Researcher: The target is a DUF469 domain-containing protein from Cytophagales: MKDDKEILFRIEFTRKLTEAEQDVAIDSFIDLLETNGLLWGGGGGLTYIMGGLSHKNDDFFNETKVKNLLLRWVNQTPLAASIDFNIDFSD

The starting design is a nanobody: QVQLQESGGGLVQPGGSLRLSCAASGSISSIDEMGWYRQAPGKQRELVAAIDSDGSTDYADSVKGRFTISRDNAKNTVYLQMNSLKPEDTAVYYCTAQSVEEVKAYWGQGTQVTVSS

This is the structural model for those sequences.
């Protein structure tokens, strides 16, 4: 992939979710991604979601707009607590 | 610190129009997007419209064609023109501003819009 064509993120949930709650949150997150043509490489657990996002078409990728979409999602999702874009996977 | 001040809400009959304004002040240089959310009693808060610094807009399906968001960059103010109002548009409308650099959203106190015959 080209440089600057992916963002890294980690979203923390407010607490440890039940599996049913996680399913709802993940479905909502995937709906956001599909609506905006975004591809997710990553995963999550009962306390978080993390990974990298890219776009199906590199010409449409805009780092700030993608980060704005994620921040909106966190602010609209009651079970989401925070998001961090400065992810260092070596930690 | 960003402060948001909404104005323009009120009571209007179905089919009527209102124009909301939201002025941003404080440390506003990092704001990437401003917009409006609404919340009706007993319902979840929903995005109504957003506009970014490039002028790109996003609207909820329920308001497309009736509401228009615009921005005056010189005044750091966003507007929501609401036409053809319906009773289901009744809600508290909240102005928002987001900063990707700060990873933070700011909210106004809300302004009531009531559409009733």
């Amino acid at each position: 992939m080209k440089d600057d064509k992916e963002i890294l993120f980690r979203i923390e949930f407010t607490r440890k979710l039940t599996e049913a709650e996680q399913d709802v949150a993940i479905d909502s997150f995937i709906d956001l991604l599909e609506t905006n043509g975004l591809l997710w490489g990553g995963g999550g657990g009962l306390t978080y979601i993390m990974g990298g996002l890219s776009h199906k078409n590199d010409d449409f990728f805009n780092e700030t707009k993608v980060k704005n979409l994620l921040l909106r999602w966190v602010n609209q999702t009651p079970l989401a607590a925070s998001i961090d874009f400065n992810i260092d996977f070596s930690d | 610190q960003v402060q948001l001040q909404e104005s323009g809400g009120g009571l209007v009959q179905p089919g009527g129009s209102l124009r909301l304004s939201c002025a941003a002040s404080g440390s506003i240089s990092s704001i990437d997007e401003m917009g409006w959310y609404r919340q009706a009693p007993g319902k979840q808060r929903e995005l109504v419209a957003a506009i970014d610094s490039d002028g790109s807009t996003d609207y909820a399906d329920s308001v497309k064609g009736r509401f228009t968001i615009s921005r005056d960059n010189a005044k750091n103010t966003v507007y929501l023109q609401m036409n053809s109002l319906k009773p289901e548009d009744t809600a508290v409308y909240y102005c928002t501003a987001q900063s990707v650099e700060e990873v933070k959203a700011y909210w106004g106190q809300g302004t009531q819009v009531t559409v009733s015959s």

How does it sit, with each chain numbered sequentially?

Modeller: All structures and binding effects here are model predictions, with no assay behind them. The nanobody lies along a helical stretch of the target. Its CDR2 residues Asp52, Asp54 and Ser56 meet target Lys65, while its Glu33 and Asp58 form salt bridges with target Arg72. In CDR3, Gln98 and Val100 rest against the helix, and Val103 reaches target Ile83 and Phe85. Framework residues also touch the helix.

Researcher: Is the binder mutation D32N an upgrade?

Modeller: No, more of a predicted sidegrade. This CDR1 residue leans on target Thr64 as either acid or amide, so its charge seems to matter little. The starting sequence remains the working design.

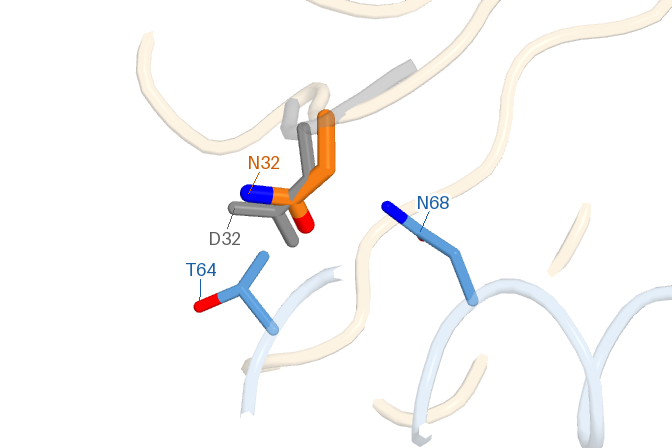
D32N beside target Thr64 and Asn68, with the old side chain gray, the new one orange and target residues blue. Here and below, any dashes link polar atoms that lie close in one sampled model; the text counts only contacts that most of the models share.

Researcher: Does a candidate with V103S and K104R outperform the working design?

Modeller: No, it is predicted to underperform and is dropped. Binder Ser103 trades valine's nonpolar contact with target Ile83 and Phe85 for a hydrogen bond to the Ile83 backbone, while binder Arg104 only grazes the surface. Lost packing is a plausible cost, though the mutations come together.

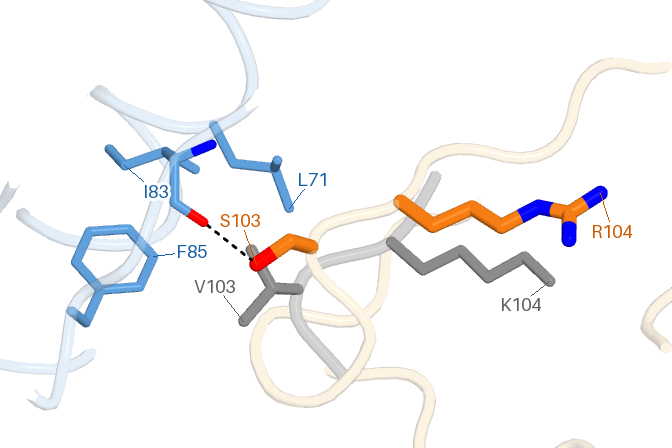
V103S and K104R with target Leu71, Ile83 and Phe85.

Researcher: Do E33D and Q98E improve complementarity at the interface?

Modeller: No, predicted binding worsens sharply, and neither is kept. No reliable pose emerges, so there are no new contacts to read. The pair shortens a salt-bridge partner of target Arg72 and puts a charge on the residue lying against target Leu71, and either could hurt.

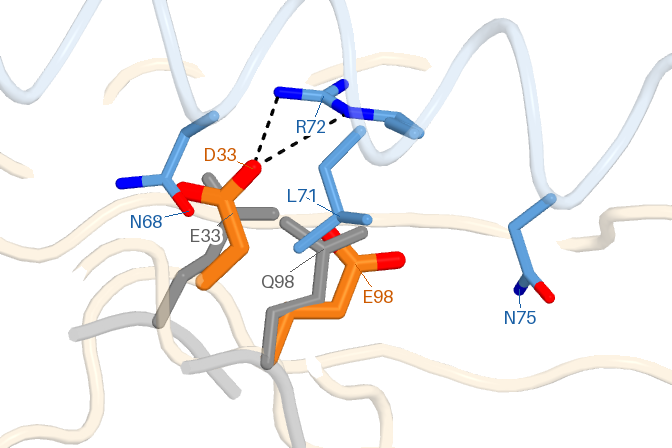
Q98E and E33D with target Asn68, Leu71, Arg72 and Asn75.

Researcher: Does S56L give better affinity than the working design has?

Modeller: Yes, better predicted affinity, and it is carried forward. In CDR2, serine hydrogen-bonds to target Lys65, whereas leucine merely brushes it. The contacts don't explain the gain.

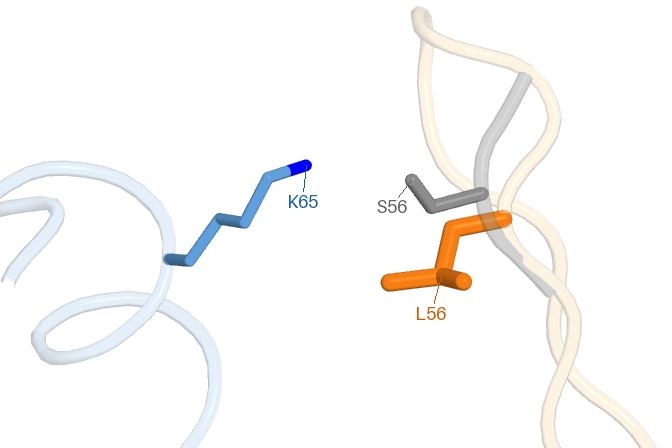
S56L beside target Lys65.

Researcher: Might adding V103S alone be expected to make binding poorer?

Modeller: Yes, poorer binding is expected, so valine stays. Serine again gives up packing against target Ile83 and Phe85 for a backbone hydrogen bond. Binder Asp52 and Asp54 also lose their salt bridges to target Lys65, which suggests a shift reaching beyond CDR3.

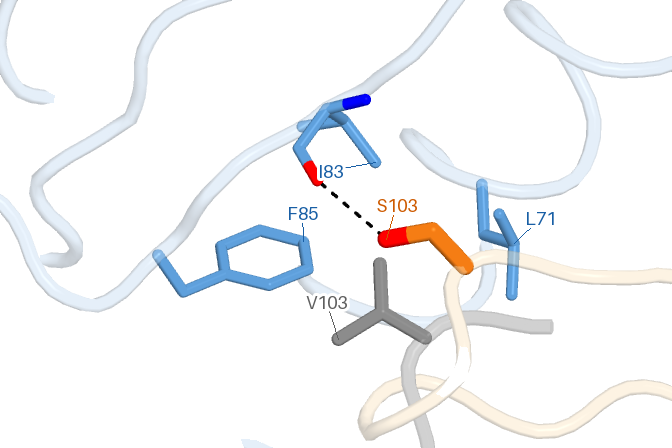
V103S with target Leu71, Ile83 and Phe85.

Researcher: Is M34V with Q98N an upgrade?

Modeller: Yes, a predicted upgrade, and both join the working design. Binder position 34 has no steady target contact before or after. The shorter binder Asn98 loses glutamine's bonds to the helix backbone, but still hydrogen-bonds to target Asn68 and Asn75 and touches Leu71. Framework Tyr37 gains a hydrogen bond to target Asn75, and framework Leu47 a backbone hydrogen bond with target Gln76. The framework may be settling closer, though neither mutation can be credited alone.

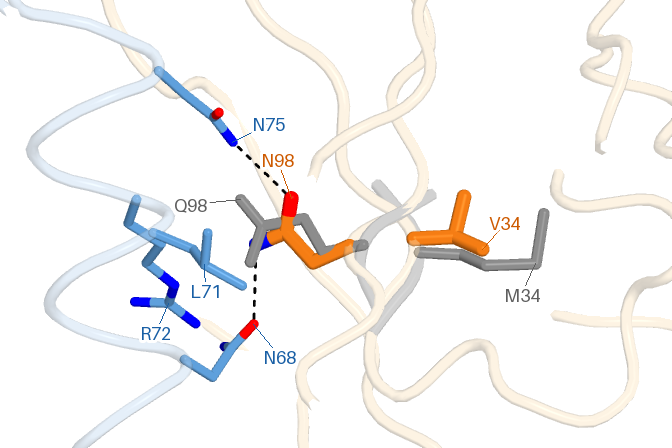
Q98N and M34V with target Asn68, Leu71, Arg72 and Asn75.

Researcher: Does E33D by itself outperform the working design?

Modeller: No, it is predicted to underperform badly, so glutamate stays. Aspartate keeps the salt bridge to target Arg72 but loses the hydrogen bond and packing with target Asn68, and the new framework hydrogen bonds vanish. Charge is apparently insufficient without glutamate's extra reach.

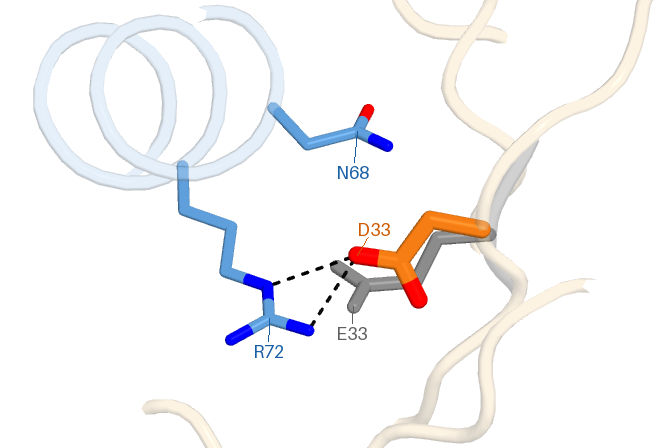
E33D with target Asn68 and Arg72.

Researcher: Do V100Y and A105Q improve the fit at the interface?

Modeller: No, modelled binding is far worse, with no dependable pose, and both are discarded. Binder Val100 nestles among target Thr64, Lys67 and Asn68, where tyrosine may be too bulky. Glutamine also adds bulk near target Asn75, so the cause is unresolved.

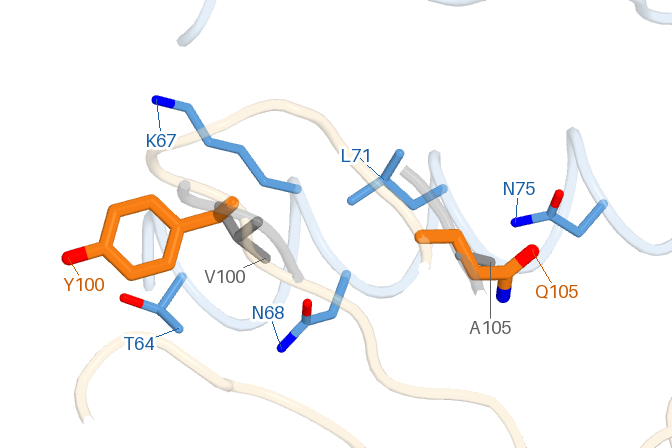
V100Y and A105Q with target Thr64, Lys67, Asn68, Leu71 and Asn75.

Researcher: Do D54F and N98G give better affinity?

Modeller: No, much poorer predicted affinity, and the working design stands. This candidate cannot be placed with confidence. Phenylalanine cannot form aspartate's salt bridge to target Lys65, and glycine has no side chain to bond with target Asn68 and Asn75. Either loss might be responsible.

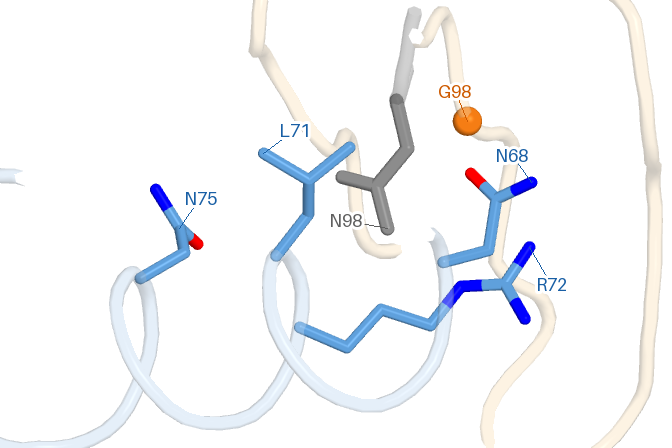
N98G with target Asn68, Leu71, Arg72 and Asn75.

Researcher: Might V103S be expected to weaken binding in the present working design?

Modeller: No, it should bind better by this prediction, and it is kept. Serine now lies against target Ile83 and Phe85, as valine does before the swap. This candidate differs from the previous V103S one only by M34V and Q98N, which may seat CDR3 so that a smaller residue fits. A mutation's effect can depend on its background.

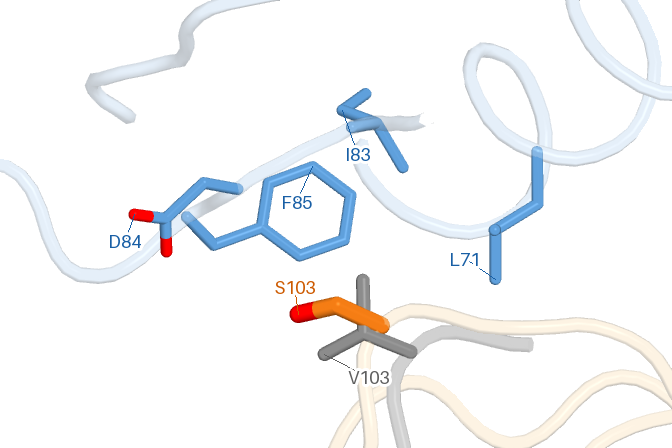
V103S with target Leu71, Ile83, Asp84 and Phe85.

Researcher: Is N98D an upgrade?

Modeller: No, a large predicted downgrade, so asparagine stays. Aspartate still meets target Leu71 and Asn75 but loses the hydrogen bond to target Asn68, and binder Val100 slips off target Thr64 and Asn68. The shapes are nearly identical, which points to the missing amide donor or the cost of burying a charge.

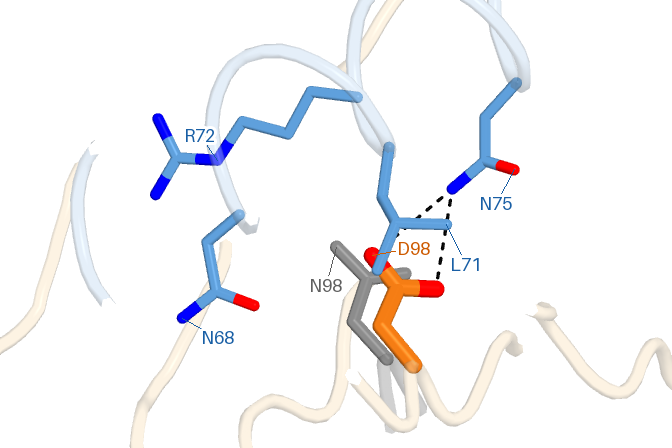
N98D with target Asn68, Leu71, Arg72 and Asn75.

Researcher: Does the D58F candidate outperform the working design?

Modeller: No, they are predicted to perform alike, and aspartate remains. This CDR2 position exchanges a salt bridge with target Arg72 for packing against it. Aromatic rings often sit well on arginine, which may offset the lost charge pair.

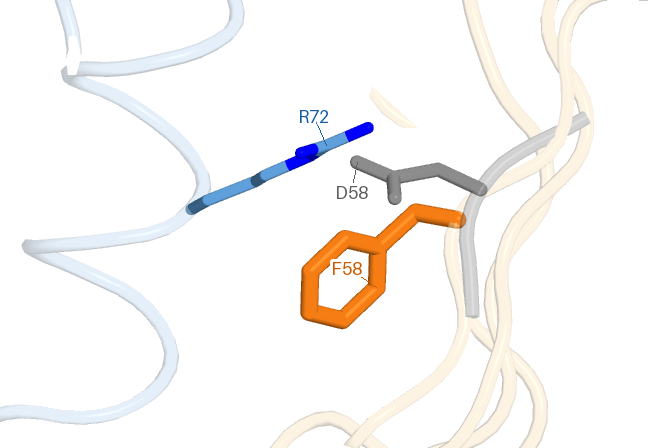
D58F beside target Arg72.

Researcher: Do E33M and A105S improve complementarity?

Modeller: No, computed binding worsens, and neither is adopted. Methionine still touches target Asn68 but loses the hydrogen bond there and the salt bridge to target Arg72. Binder Ser105 gains a hydrogen bond to target Asn75 while binder Asn98 loses its own. Glutamate's missing polar contacts may be the cost, but serine could contribute.

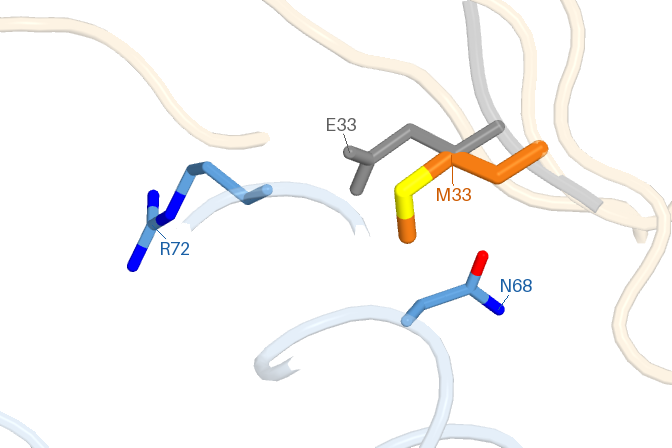
E33M with target Asn68 and Arg72.

Researcher: Do E33P and L56Q give the binder better affinity?

Modeller: No, far poorer affinity is predicted, with no trustworthy pose, so both are dropped. Proline removes the acid that engages target Asn68 and Arg72 and may distort CDR1. Any effect of glutamine near target Lys65 can't be separated from that.

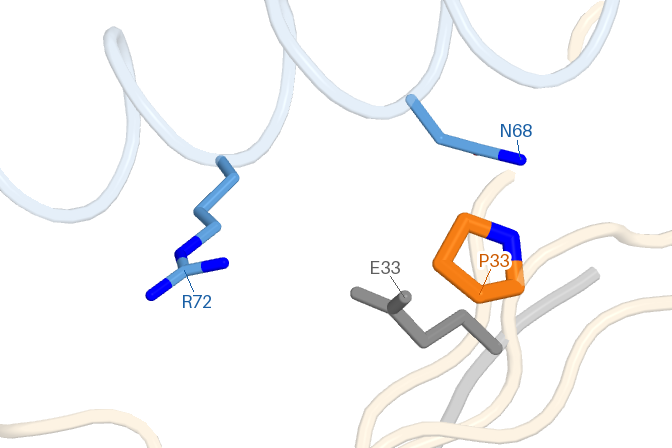
E33P with target Asn68 and Arg72.

Researcher: Might the K104R candidate bind more poorly?

Modeller: No, similar binding is expected, and lysine stays. Either positive side chain only skims target Leu71. Binder Ser103 loses touch with target Ile83, at no evident cost.

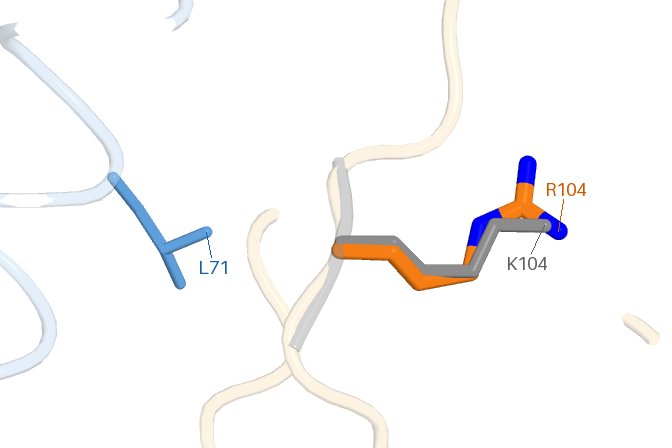
K104R beside target Leu71.

Researcher: Is K104T an upgrade?

Modeller: No, a predicted sidegrade, and it is not kept. Short, neutral threonine has the same glancing contact with target Leu71, suggesting that neither length nor charge matters much at this CDR3 position.

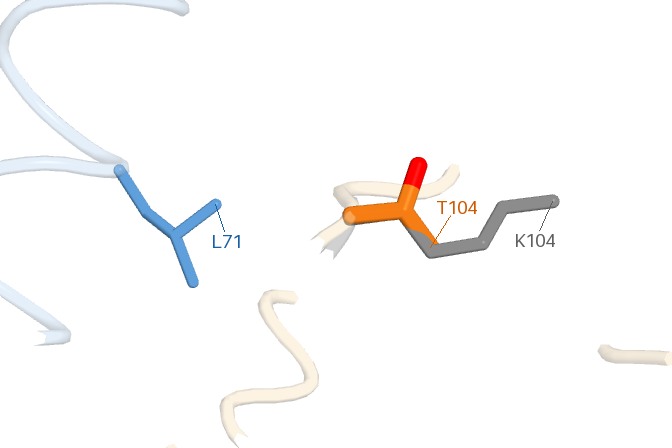
K104T beside target Leu71.

Researcher: Which design comes out best overall?

Modeller: The one carrying M34V, S56L, Q98N and V103S. It is predicted to bind far better than the starting design, with a confidently modelled interface. Its sequence is: QVQLQESGGGLVQPGGSLRLSCAASGSISSIDEVGWYRQAPGKQRELVAAIDSDGLTDYADSVKGRFTISRDNAKNTVYLQMNSLKPEDTAVYYCTANSVEESKAYWGQGTQVTVSS

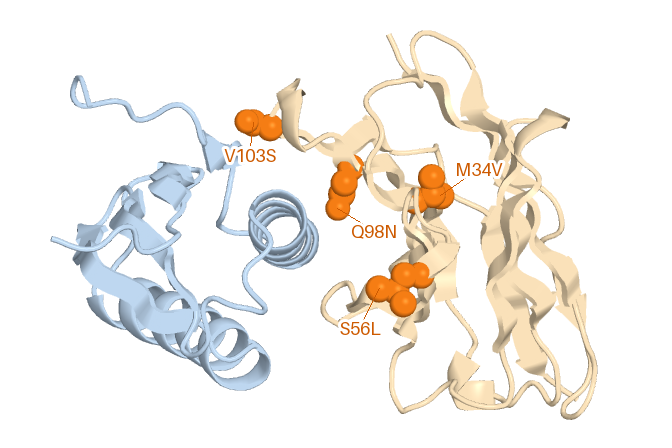
The final complex, with the target pale blue, the binder pale orange and the side chains that differ from the start as orange spheres.

Researcher: What does this target want from a binder?

Modeller: The predictions favor closely matched polar groups along its helix. Binder position 33 is best served by glutamate, long enough to engage both target Asn68 and Arg72. Binder position 98 suits a neutral amide, with asparagine bonding to target Asn68 and Asn75 while resting on Leu71. Around them, the binder's compact Val100 covers target Thr64, Lys67 and Asn68, and framework Tyr37, Leu47 and Trp107 line the target from Arg72 to Gln76.

At binder position 103, the favored residues lie against target Ile83 and Phe85, and serine helps only once M34V and Q98N are present. Leucine is preferred to serine at binder position 56, for unclear reasons. Binder position 58 accepts aspartate or phenylalanine against target Arg72, and binder positions 32 and 104 tolerate the swaps tried.

The clearest thing to avoid is aspartate at binder position 33 or 98, however conservative it looks. Removing the acid at 33, putting glycine or glutamate at 98, or adding bulk at 100 also looks unfavorable in the predictions, though that evidence comes only from paired mutations.